Student: A phenylalanine on one of the target's strands faces the binder. What protein is this?

Tutor: It is dTDP-4-dehydrorhamnose 3,5-epimerase from Burkholderiales. All structures and binding effects here are computed, not measured.

Student: The target sequence is: METQALGLAGLFVIAPDVSADANGRYSYYYSERAFAEAGAASHYVQEHASFYPQRHTVRGLHFQKPPHAQHKVVRVARGRIWDVCVDVRRGSPTYGWHAAVELAAGDWRQLHVPPGFAHGFCTLEPDCEIVFRLTDYNDRAFAGGLRWNDPALGIDWPCGDAPGFVFPVDREWPLLDTLDSPFHAGDMPQ

The starting 64-residue minibinder is: MKKYDEIIIKSKQKLDPKKLEEVKKKLKGKSLEEVLRILAKSYKDYLNPIEVSVEKGKYIVEFF

Co-folded model of the target and the binder:
Amino acid sequence: METQALGLAGLFVIAPDVSADANGRYSYYYSERAFAEAGAASHYVQEHASFYPQRHTVRGLHFQKPPHAQHKVVRVARGRIWDVCVDVRRGSPTYGWHAAVELAAGDWRQLHVPPGFAHGFCTLEPDCEIVFRLTDYNDRAFAGGLRWNDPALGIDWPCGDAPGFVFPVDREWPLLDTLDSPFHAGDMPQ
Amino acid sequence: MKKYDEIIIKSKQKLDPKKLEEVKKKLKGKSLEEVLRILAKSYKDYLNPIEVSVEKGKYIVEFF
């Protein structure tokens, strides 16, 4: 497995080793050993899957609070997304900075997101199917987030100011200026 | 891959109850990815997102 760093600590793309012959291609999506060797979390307890019929659907920006913080691995089972993460670790030299990457079903790449990032995406096609692998169970009591379209973030969303769909809850997250982030630089949640 | 029989529906939209019951029967005993594929095929004309998660041994299917 190869990794591509995105310039923010612990945030990277995982690219599979692809075996190919005249009959097709194959690879491992998940290998505990390979993930551990790549510096990814290697103990996942839950998967979450979702279907987004509309192009330019915006989801996020989300995190889950300690003590139920999550590493996430994001993959696209169908379609393409523009995935974005914002560093929300208090005291981080990159606090409020973002990184973005396009993920597509055909490239078999996965995004590793450690705790301390607010994560979201914009669908680039209709009929996207997205799967998350999580190191702690989803729990709404610990949900938090950051406003996706906060001008201070400077995120250049593919949908601009005209998304096709935005979840109601995702319109209500705090701006960066008022966010009371539970994450600190140097903390490594479980 | 774990498989669950219990399906909880949460919907912000009005769904046809007949179709919903038929679809729920198809979801029993399926894996998470199978559940999503069945929902995507069964609700191909549905314009809003559908999310599936597992909570306490149940599939939670949310129609937005």

Each step alters the template, the best binder so far. Should I prioritize leucine 47 to asparagine, asparagine 48 to glycine and glutamate 51 to lysine? Leu47's backbone hydrogen-bonds to target Gln54, Asn48 touches target Phe165, and Glu51 salt-bridges target Arg59.

Tutor: No, predicted binding falls, and no reliable pose emerges. Lysine may repel Arg59, but the three substitutions cannot be separated.

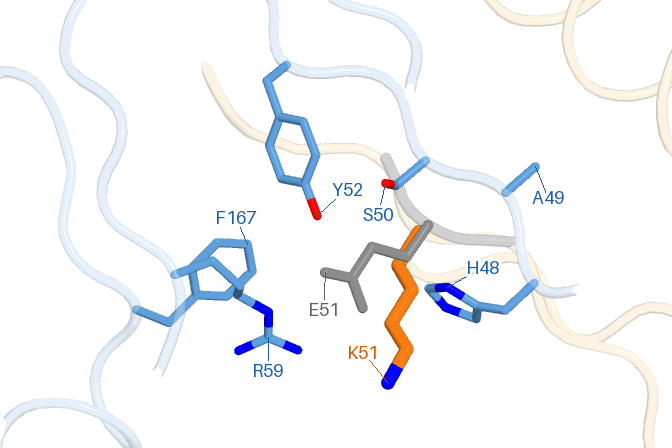
Glutamate 51 to lysine, overlaid on the template's pose near target Tyr52 and Arg59, with the old side chain gray, the new orange and target residues blue. Dashes in these pictures mark polar contacts in a single prediction; a bond that most other predictions lack is treated as absent in the text.

Student: What is the impact of leucine 36 and alanine 40 to asparagine, with glutamate 51 and phenylalanine 64 to aspartate? Leu36 and Ala40 meet target Phe51, and Phe64 meets target Phe167.

Tutor: Computed binding decreases, with no dependable pose. Making three nonpolar contacts polar plausibly contributes.

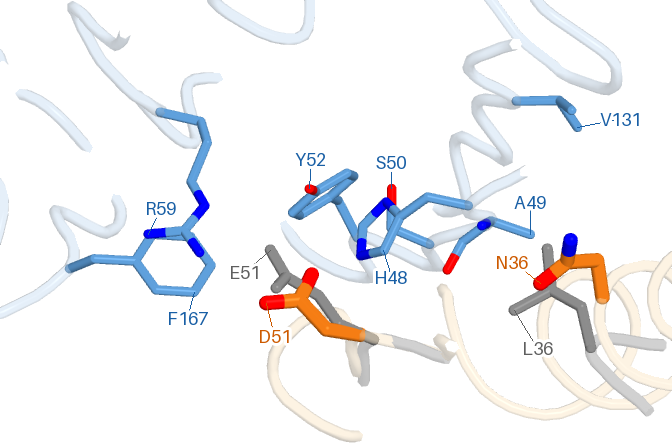
Glutamate 51 to aspartate and leucine 36 to asparagine, overlaid on the template's pose near target Ala49, Ser50 and Arg59.

Student: Would phenylalanine 64 to glutamate alone, beside target Phe167, change binding?

Tutor: Yes, it is predicted to weaken, and the placement becomes uncertain. A carboxylate probably cannot replace ring-against-ring packing.

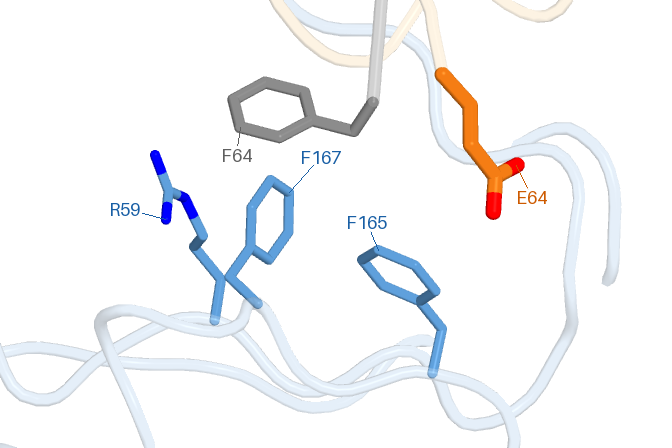
Phenylalanine 64 to glutamate, overlaid on the template's pose near target Phe165 and Phe167.

Student: Which way does affinity move with leucine 36 to glutamate, tyrosine 46 to phenylalanine and phenylalanine 64 to histidine? Leu36 covers target Ala49, Ser50, Phe51 and Glu129, while Tyr46 grazes target Pro53.

Tutor: Downward in the prediction, without a convincing pose. One suspect is the new negative charge facing Glu129.

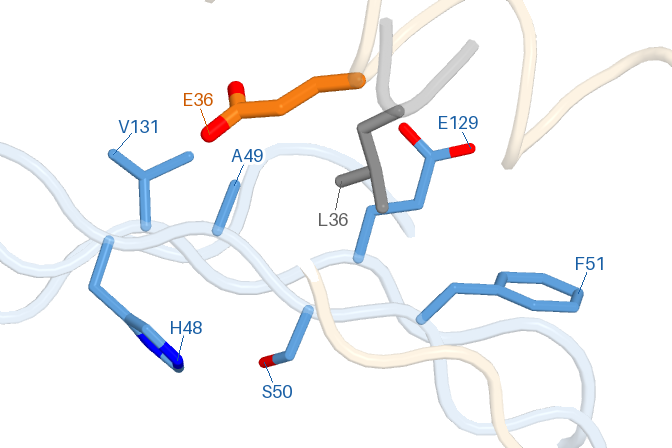
Leucine 36 to glutamate, overlaid on the template's pose near target Phe51 and Glu129.

Student: What does leucine 36 to glutamate do alongside leucine 32 to isoleucine and isoleucine 50 to leucine? Leu32 touches target Glu47 and Ala49, and Ile50 pairs backbones with target Phe51.

Tutor: It weakens modelled binding, leaving no trustworthy pose. The other two substitutions are conservative, so the glutamate is again suspect, though never tested alone.

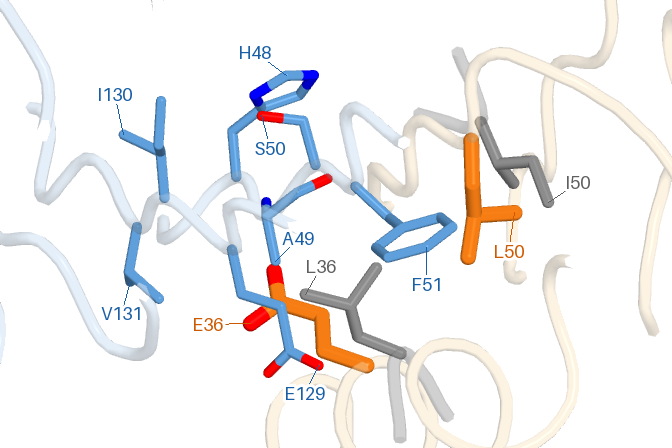
Leucine 36 to glutamate and isoleucine 50 to leucine, overlaid on the template's pose near target Phe51 and Glu129.

Student: Is alanine 40 to tryptophan, on the helix against target Phe51, predicted to bind more strongly?

Tutor: No, more weakly, with no settled pose. There is probably too little room for so large a ring.

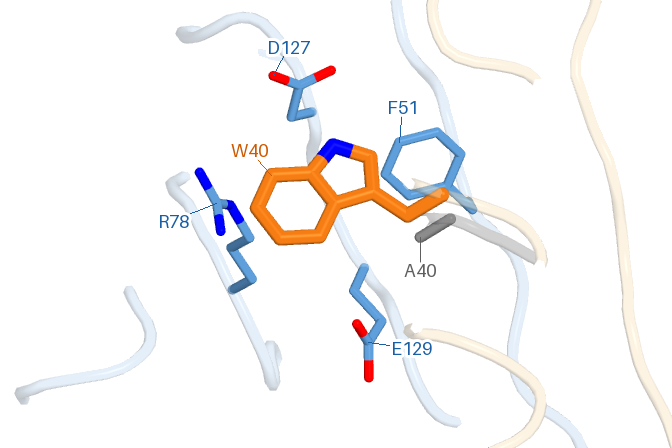
Alanine 40 to tryptophan near target Phe51, Arg78 and Glu129.

Student: Should I prioritize asparagine 48 to phenylalanine, in the loop touching target Phe165?

Tutor: Yes, predicted binding rises, and this becomes the template. The partner is still Phe165, which a ring likely covers better than a polar amide does.

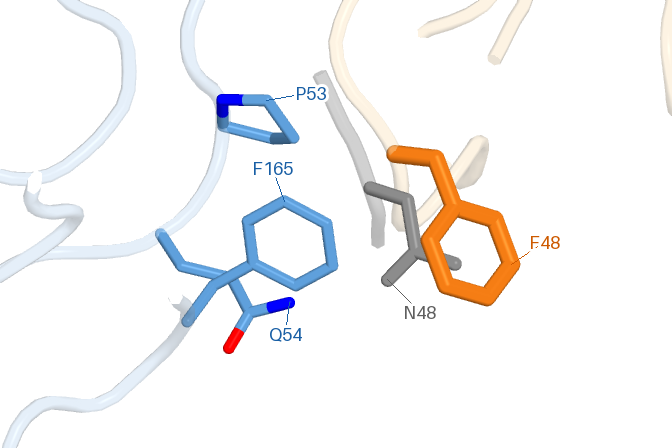
Asparagine 48 to phenylalanine near target Pro53, Gln54 and Phe165.

Student: What is the impact of methionine replacing the helix's glutamate 33, which salt-bridges target Arg75?

Tutor: Computed binding increases, so Met33 is kept. It lies against target Glu129 and Val131, perhaps adding nonpolar contact while removing a negative charge near Glu129. Elsewhere, binder Glu55 reaches target Tyr137, and binder Glu62 bridges to target Arg140.

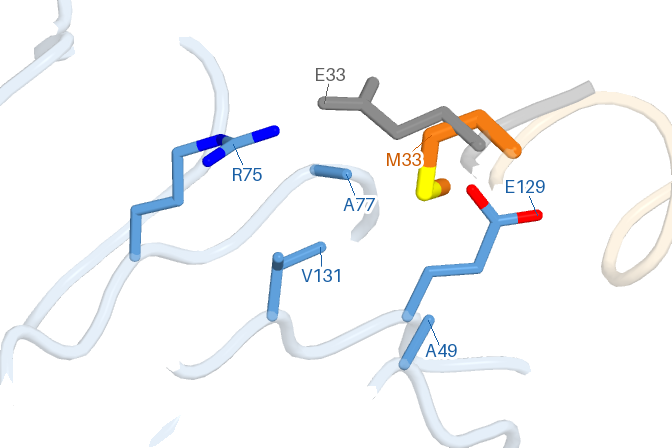
Glutamate 33 to methionine near target Arg75, Glu129 and Val131.

Student: Would glutamate 51 to phenylalanine change binding? Besides bridging to Arg59, this strand residue hydrogen-bonds to target His48 and Tyr52.

Tutor: Yes, it is expected to weaken. The ring meets target Ser50, Tyr52 and Phe167, but those polar bonds go, as does a backbone bond from binder Val54 to target Glu47. In this template, the packing apparently does not repay the losses.

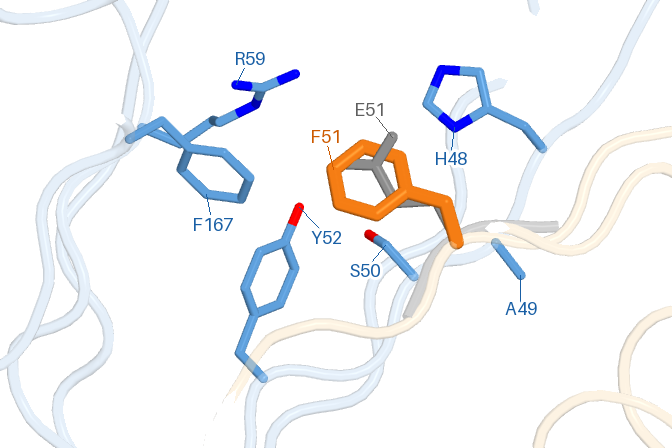
Glutamate 51 to phenylalanine near target His48, Tyr52, Arg59 and Phe167.

Student: Which way does affinity move with serine 31 to threonine, a loop position without lasting target contact?

Tutor: Predicted affinity stays about put. Threonine also makes no contact, and Ser31 remains.

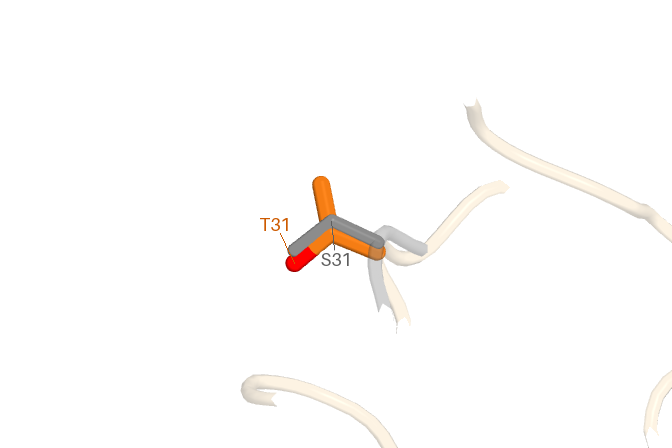
Serine 31 to threonine, with no target residue close enough to draw.

Student: What does arginine 37 to valine do? The arginine rests against target Glu129 and salt-bridges it.

Tutor: It greatly weakens modelled binding, and no credible pose remains. Valine has neither the reach nor the charge, suggesting that this pairing anchors the helix.

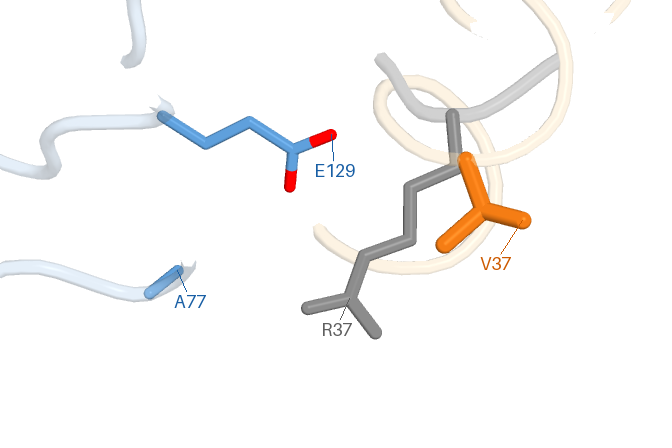
Arginine 37 to valine near target Ala77 and Glu129.

Student: Is leucine 39 to alanine, with leucine 47 to proline, phenylalanine 48 to tryptophan and glutamate 51 to phenylalanine, predicted to bind more strongly? Leu39 has no regular target contact, while the others meet target Gln54, Phe165 and Arg59, respectively.

Tutor: Yes, and all four enter the template. Pro47 keeps the backbone bond and Trp48 stays on Phe165. Binder Phe51 meets target Ser50, Tyr52, Arg59 and Phe167, and binder Phe64 gains target Phe165 and Pro168, although binder Val54 loses its backbone bonds to the target. A larger aromatic cluster may explain the gain. Since binder Phe51 alone is unfavorable, context seems to matter, and no single substitution earns the credit.

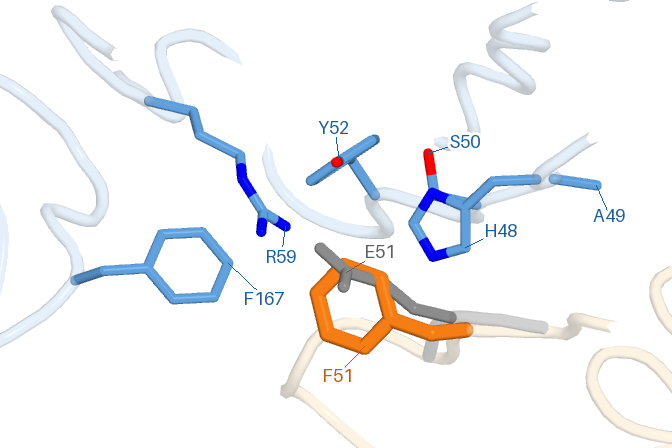
Glutamate 51 to phenylalanine near target Ser50, Tyr52, Arg59 and Phe167.

Student: Should I prioritize leucine 32 to alanine, arginine 37 to serine and phenylalanine 64 to tyrosine? The originals touch target Ala49, Glu129 and Pro168, respectively, among others.

Tutor: No, predicted binding falls sharply. Ala32 loses contact, Ser37 only brushes Glu129, and Tyr64 keeps both target phenylalanines but loses Pro168. Binder Met33 also leaves Glu129. The missing salt bridge is a likely contributor, as with valine.

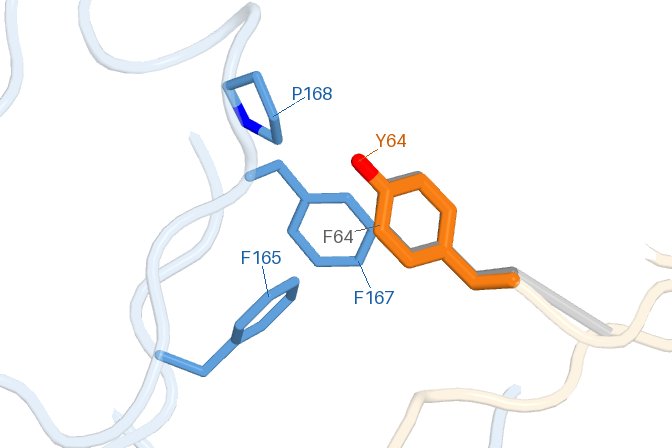
Phenylalanine 64 to tyrosine near target Phe165, Phe167 and Pro168.

Student: What is the impact of lysine 12 to histidine, in a loop with no stable target contact?

Tutor: Computed binding is essentially unaffected. Histidine finds no partner either, and Lys12 stays.

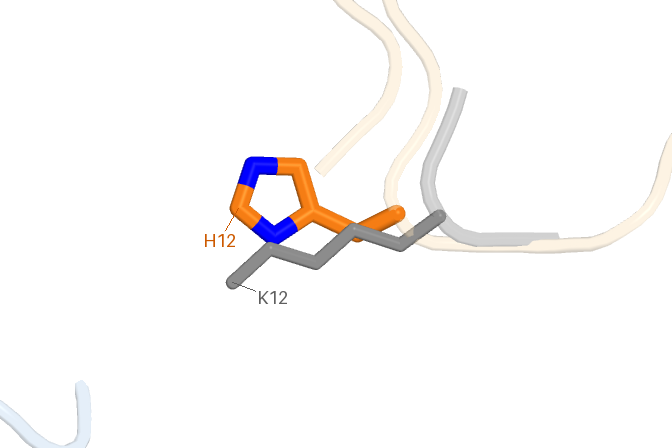
Lysine 12 to histidine, with no target residue close enough to draw.

Student: Would leucine 36 to alanine, alanine 40 to leucine, proline 49 to alanine and phenylalanine 51 to leucine change binding? The first two touch the target's Phe51, and the others its Tyr52 and Phe167.

Tutor: Yes, it is predicted to be far weaker, with no clear pose. Three contacting side chains shrink while position 40 grows, probably spoiling the fit even though all stay nonpolar.

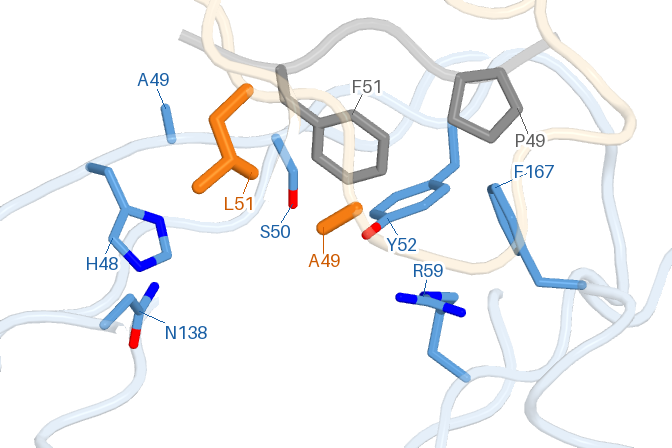
Phenylalanine 51 to leucine and proline 49 to alanine near target Tyr52, Arg59 and Phe167.

Student: Which way does affinity move with leucine 27 to alanine, in the first helix and off the interface?

Tutor: Hardly anywhere, by prediction. Alanine does not engage the target either, and the template stands.

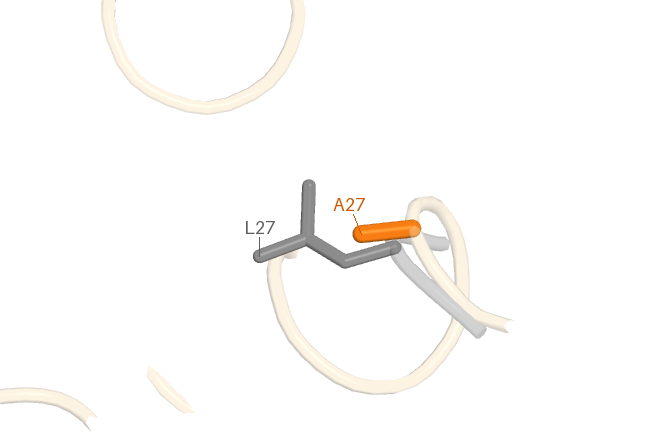
Leucine 27 to alanine, with no target residue close enough to draw.

Student: What does that substitution do together with isoleucine 7 to valine and tyrosine 43 to phenylalanine? None of the originals consistently touches the target.

Tutor: It strengthens modelled binding, and all three are kept. The new residues make no lasting target contact, so the interface does not explain the gain.

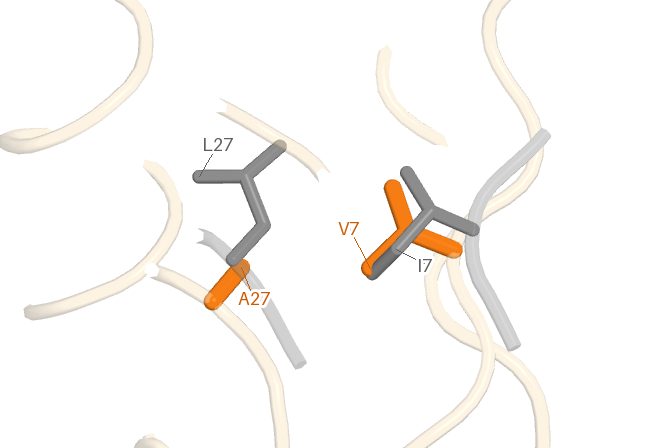
Isoleucine 7 to valine and leucine 27 to alanine, with no target residue close enough to draw.

Student: Which design is best overall?

Tutor: That one, with a confident interface and predicted binding far above the start: MKKYDEVIIKSKQKLDPKKLEEVKKKAKGKSLMEVLRIAAKSFKDYPWPIFVSVEKGKYIVEFF

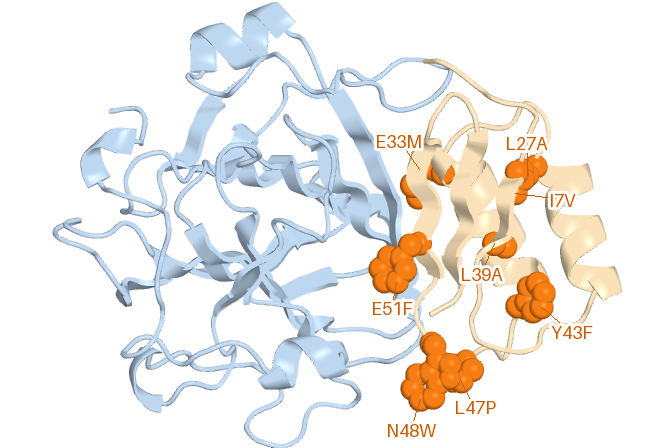
The final complex, with the target pale blue, the binder pale orange and side chains differing from the start as orange spheres.

Student: So what does this target want?

Tutor: The predictions favor a binder strand whose Ile50 and Val52 pair backbones with target Phe51 and Ala49. The neighboring helix supplies nonpolar Leu32, Met33 and Leu36, a small Ala40, and a long, positive Arg37 for target Glu129.

Around target Tyr52, Phe165 and Phe167, they favor rings: an aromatic at binder position 48, Pro49 and Phe64. Phenylalanine at binder position 51 is favored only with its accompanying substitutions, and otherwise glutamate does better. They disfavor bulk at 40, a negative charge at 64 and loss of Arg37, and, on evidence from combined substitutions only, a polar or smaller side chain at 36.